The target is a leucine-rich repeat protein from Treponema, or possibly a single domain of it. Its site consists of a short exposed strand and the surrounding loops, which carry several hydrophobic side chains.

Target sequence: MPGCFEGCTKLTAATLKCNYNPAVLYGDVTAFKDVFKGCTSLKNNSVKVPAAQVAAYKAGAGTMGANENWFAAE

Starting minibinder, 87 residues: SKPIYTVRVKGVKVKLKGMSSAAVEKFATRVRAVVDSGKAESKEALLSAAIAIIIKIADEMGEPVEAVLELTDDEFDLEVKEEEEAS

The binder's third strand pairs with the target's backbone from Lys10 to Lys17. Its second helix lies against target residues including Leu11, Phe32, Val35 and Phe36, and the loop before that helix meets the target's Val24 to Gly27. All structures and binding effects here are computed, not measured.

## Positions 54 and 69

Q: What happens when the binder takes Ile54 to Tyr in helix 2 and Leu69 to Gln in strand 3?

A: Predicted binding is greatly reduced, and the starting design remains the current lead. Leu69 rests against target Leu16 and forms backbone hydrogen bonds with Thr15 and Lys17, whereas Gln69 only grazes that strand. Position 54 makes little contact either way. A polar side chain may unsettle the strand pairing, though neither replacement is tested alone.

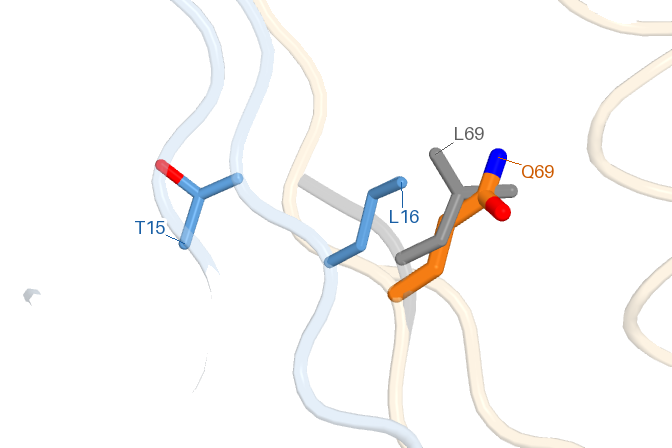
Leu69 to Gln near target Thr15 and Leu16, with the old side chain gray, the new one orange and target residues blue. In every panel, a dashed line is a polar contact in that particular model; a bond that most other predictions lack is treated as absent in the text.

## Position 48

Q: How does Ser48 to Ile, in helix 2, fare?

A: It is expected to help, and this variant becomes the current lead. Serine touches target Ala31 and Phe32 and hydrogen bonds to the Ala31 backbone. Isoleucine gives up the bond, keeps both neighbors and also reaches Val35. A branched hydrocarbon probably suits this greasy patch better than a small hydroxyl.

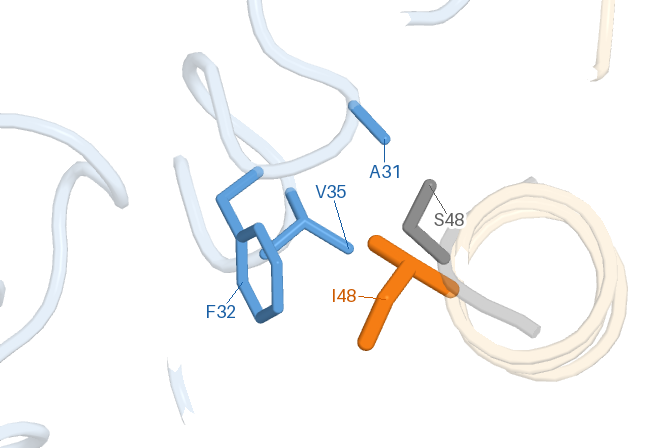
Ser48 to Ile with target Ala31, Phe32 and Val35.

## Position 41

Q: Does reversing a loop charge, Glu41 to Lys, matter?

A: Predicted binding is essentially unchanged, so Glu41 stays. Lysine loses contact with target Val24 and the side-chain hydrogen bond to Leu25. It retains the backbone bond to Leu25, which needs no particular charge.

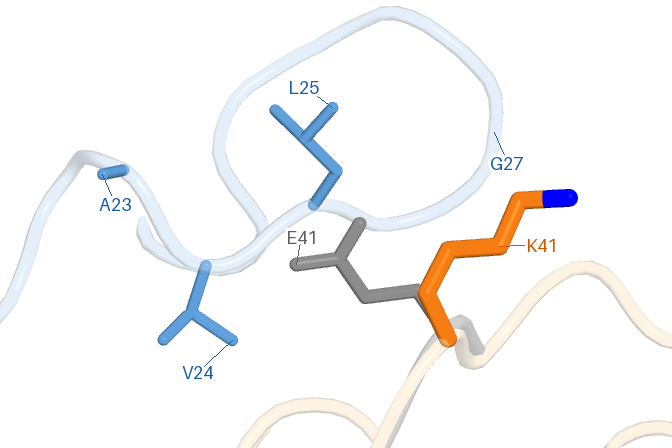
Glu41 to Lys beside target Ala23, Val24, Leu25 and Gly27.

## Position 66

Q: What about Glu66 to Thr in strand 3?

A: The variant ranks about level and is set aside. Threonine generally suits strands, but both residues simply lie against target Ala13.

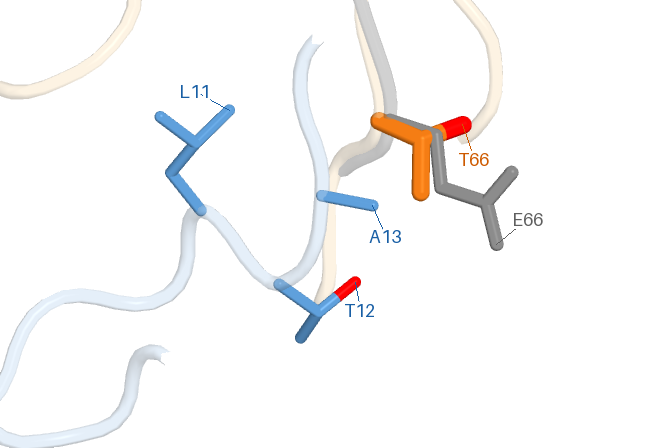
Glu66 to Thr near target Leu11, Thr12 and Ala13.

## Positions 67 and 68

Q: How does strand 3 respond to Ala67 to Tyr with Val68 to Leu?

A: The pair is computed to be strongly unfavorable and is dropped. Ala67 pairs with the backbone of target Ala13 and Thr15, while Tyr67 bonds to Thr15 and Lys17 instead. Leu68 loses valine's contact with Thr15. The whole binder shifts, and its Glu41 loses the hydrogen bonds to target Leu25. The added bulk may not fit the original strand alignment.

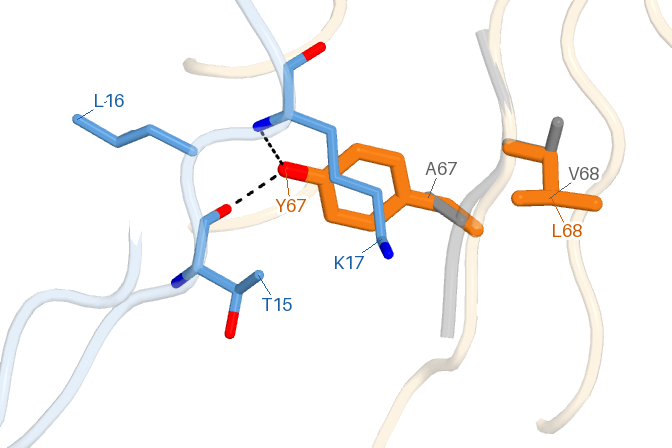
Ala67 to Tyr and Val68 to Leu near target Thr15, Leu16 and Lys17, with the old binder laid onto the new pose.

## Position 40

Q: What does Ala40 to Trp do in the binder's loop?

A: It is computed to be neutral and is not kept. Both residues touch target Tyr26. With tryptophan, binder Ala49 loses its own contact with that ring, so gains and losses may cancel.

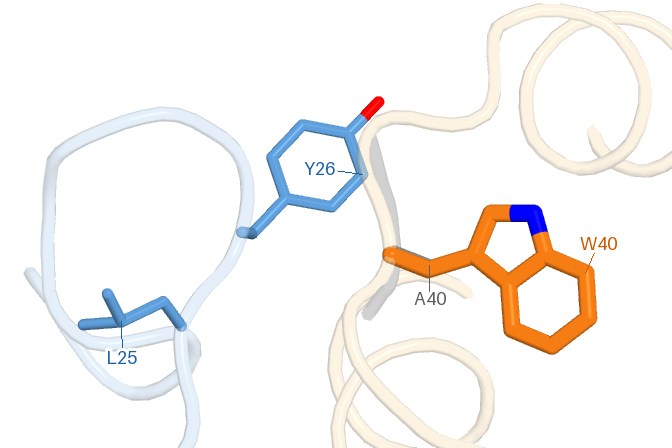
Ala40 to Trp beside target Leu25 and Tyr26.

## Position 37

Q: Does Ser37 to His, in helix 1, change the ranking?

A: Hardly, and the current lead stands. Serine only brushes target Tyr26 and histidine finds no lasting partner, suggesting a peripheral position.

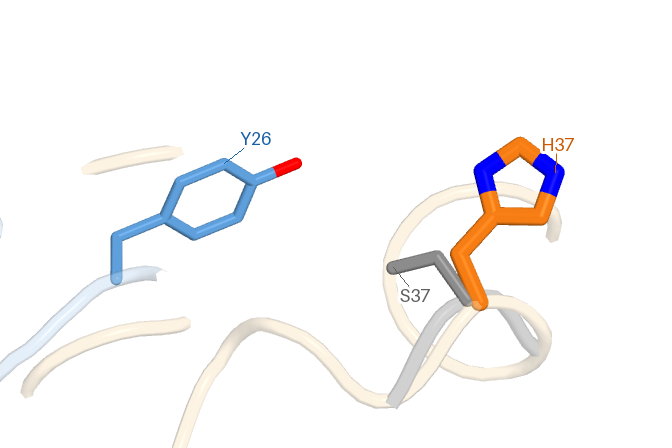
Ser37 to His near target Tyr26.

## Positions 48 and 67

Q: What comes of Ile48 to Tyr in helix 2 together with Ala67 to Phe in strand 3?

A: This variant ranks far lower and is discarded. Tyr48 trades target Val35 for Val24 and hydrogen bonds to the backbone of Asn19 and Asn21. Phe67 reaches Leu11, Ala14 and Leu16 but loses the backbone bond to Ala13. Binder Glu41 also loses its bonds to target Leu25. The rings seem to gain contacts at the expense of backbone pairing, although their separate effects are unknown.

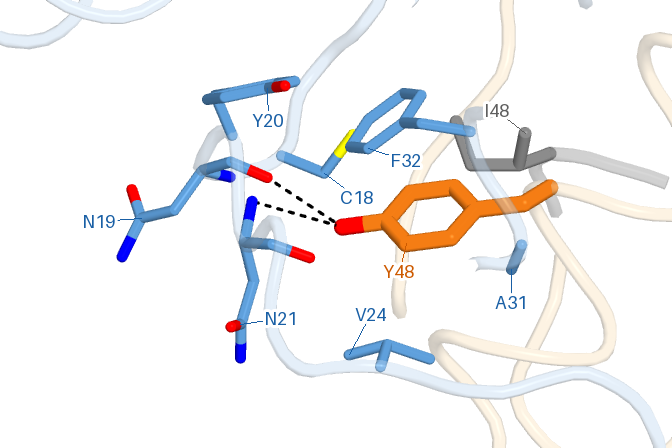
Ile48 to Tyr among target Asn19, Asn21, Val24, Ala31 and Phe32.

## Positions 41 and 57

Q: What if Glu41 to Lys comes with Ile57 to Thr in helix 2?

A: Predicted binding is improved, and both replacements join the current lead. Lys41 again keeps the backbone bond to target Leu25, while position 57 has no steady contact before or after. Nearby, binder Ile53, Lys56 and Asp59 now meet target Pro2, Gly3 and Cys4, respectively. Since Lys41 alone is neutral, Thr57 or the combination may let the helix settle against the target's N-terminus.

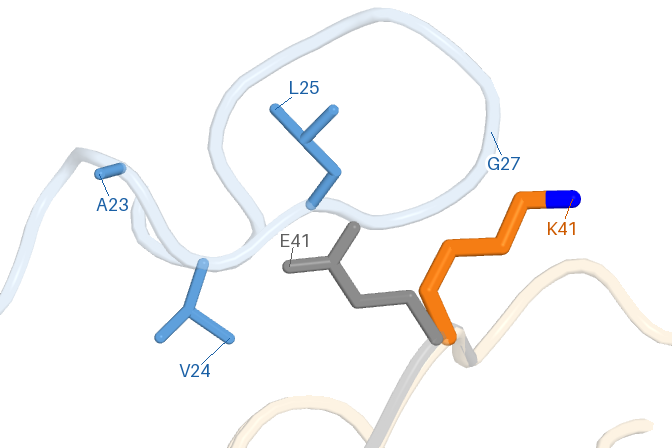
Glu41 to Lys with target Ala23, Val24, Leu25 and Gly27.

## Positions 47 and 51

Q: How do Leu47 to Met and Ile51 to Leu, both in helix 2, compare?

A: Together they leave predicted binding about the same, and neither is retained. Met47 keeps target Cys18 and adds Leu16. Leu51 keeps Leu16 and Phe36 while exchanging Leu11 for Val35. This surface appears to accept hydrophobic residues of similar size.

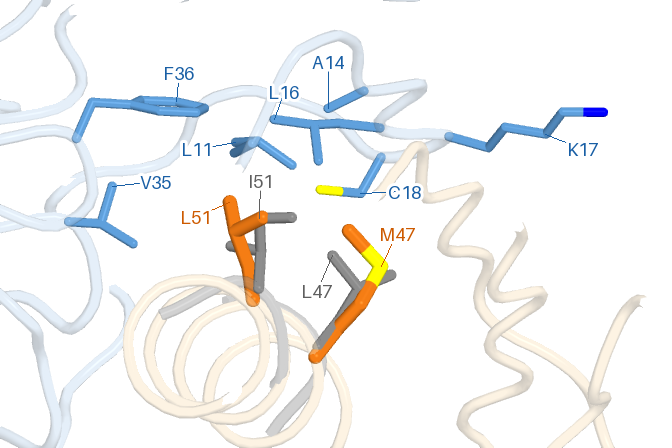
Leu47 to Met and Ile51 to Leu near target Leu11, Leu16, Cys18, Val35 and Phe36.

## Position 45

Q: What is the effect of Ala45 to Leu, early in helix 2?

A: It is expected to hurt, so alanine stays. Ala45 sits just within reach of target Val24, Leu25 and Ala31. Leucine presses on Val24 and Tyr26, and the backbone bond between binder Lys39 and target Gly27 disappears. The larger side chain may wedge the two loops apart.

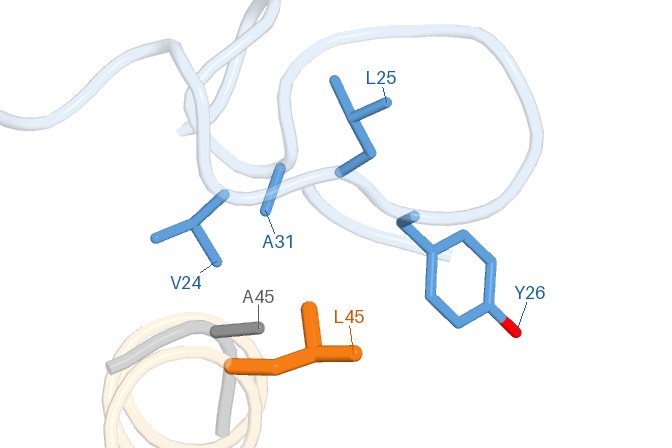
Ala45 to Leu beside target Val24, Leu25, Tyr26 and Ala31.

## Position 66 revisited

Q: Does Glu66 to Thr behave differently with Lys41 and Thr57 in place?

A: No, it is again computed to be neutral, and Glu66 remains. The contact with target Ala13 persists, so the negative charge seems dispensable.

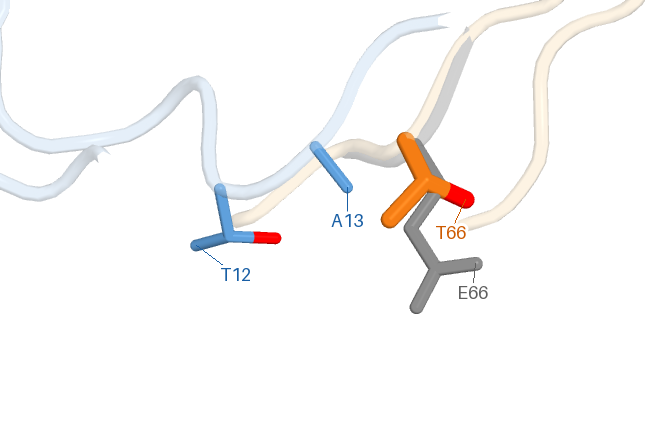
Glu66 to Thr near target Thr12 and Ala13.

## Position 45 revisited

Q: How does the more flexible Ala45 to Met fare?

A: It ranks far below the current lead and is dropped. Like leucine, methionine contacts target Val24 and Tyr26 while the bond from binder Lys39 to Gly27 is lost. Binder Glu44 also leaves target Val24. Both results suggest there is little room here, even for a flexible chain.

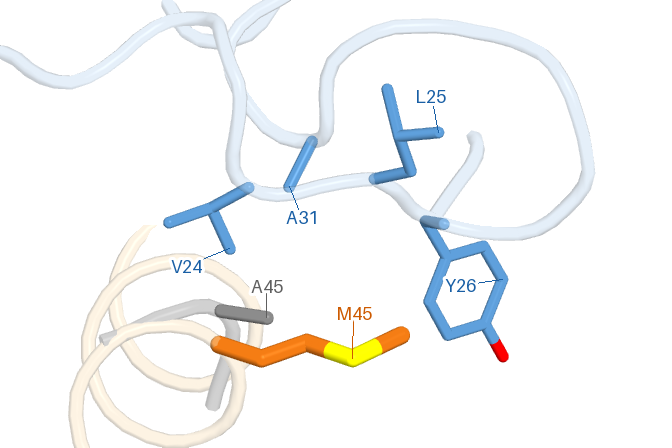
Ala45 to Met beside target Val24, Leu25, Tyr26 and Ala31.

## Position 48 revisited

Q: What follows from Ile48 to Ala?

A: Predicted binding is reduced, and Ile48 is kept. Alanine still touches target Ala31 and Phe32 but, like serine, falls short of Val35. Binder contacts with target Pro2 and Gly3 also vanish. Being nonpolar is apparently not enough without isoleucine's reach.

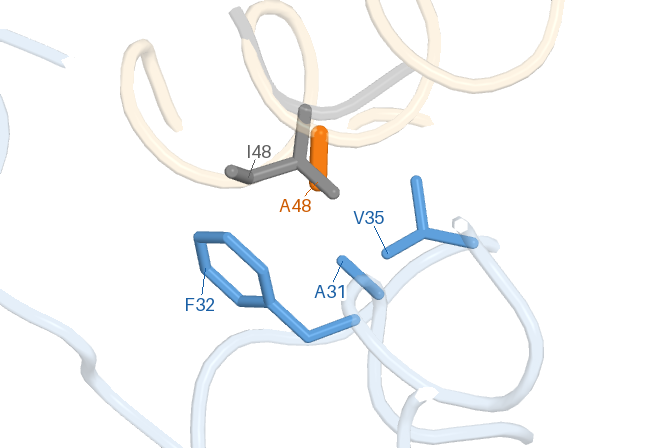
Ile48 to Ala with target Ala31, Phe32 and Val35.

## Position 53

Q: Does Ile53 to Arg, in helix 2, make a difference?

A: It ranks about the same and is not adopted. Isoleucine's contact with target Pro2 gives way to a hydrogen bond with Tyr26, plausibly an even trade.

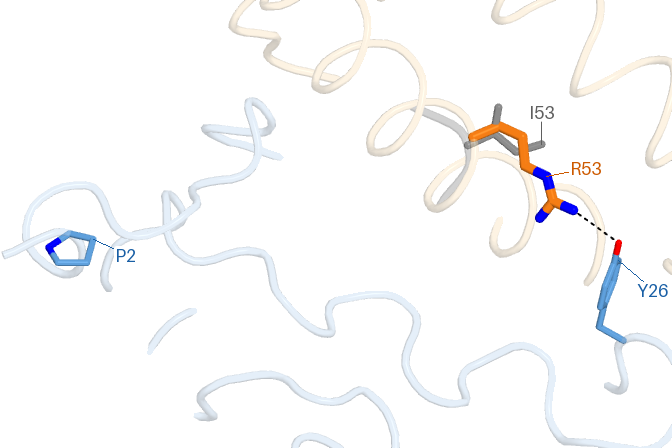
Ile53 to Arg near target Pro2 and Tyr26.

## Position 2

Q: What about Lys2 to Leu, in the binder's N-terminal loop?

A: The replacement is computed to be favorable and is carried forward. Neither residue has a lasting contact with the target, so the contacts do not explain this result.

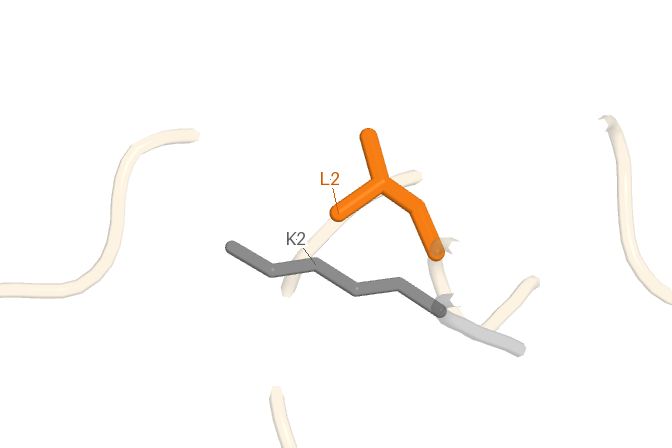
Lys2 to Leu, with no target residue close enough to draw.

## What the predictions favor

The best design combines Lys2 to Leu, Glu41 to Lys, Ser48 to Ile and Ile57 to Thr. Its predicted binding is greatly improved over the start, and its interface is modelled with confidence.

Final sequence: SLPIYTVRVKGVKVKLKGMSSAAVEKFATRVRAVVDSGKAKSKEALLIAAIAIIIKTADEMGEPVEAVLELTDDEFDLEVKEEEEAS

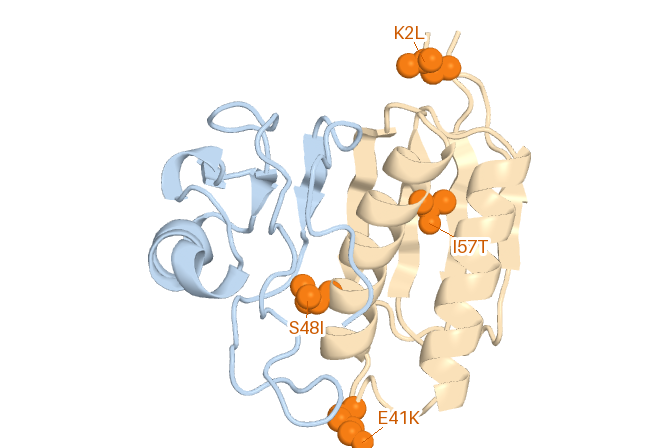
The final complex, with the target pale blue, the binder pale orange and side chains that differ from the start as orange spheres.

The predictions favor a binder anchored through its backbone. Binder Val65, Ala67 and Leu69 pair along target Lys10 to Lys17, while binder Lys39 and Lys41 bond to target Gly27 and Leu25. A small residue at 67 and a hydrophobic one at 69 look safest: variants with an aromatic at 67 or glutamine at 69 rank far lower, though each carries a second replacement.

Helix 2 supplies the hydrophobic face through positions 47, 48, 51 and 55, where medium-sized aliphatic side chains are favored. At 48, isoleucine outranks serine and alanine. Position 45 is best left small, avoiding leucine and methionine, while 37, 40, 41, 53 and 66 tolerate the replacements tried. Leu2 and Thr57 accompany predicted gains without steady contacts of their own. Overall, the predictions favor filling the target's hydrophobic patch only as far as the backbone hydrogen bonds on either side stay intact.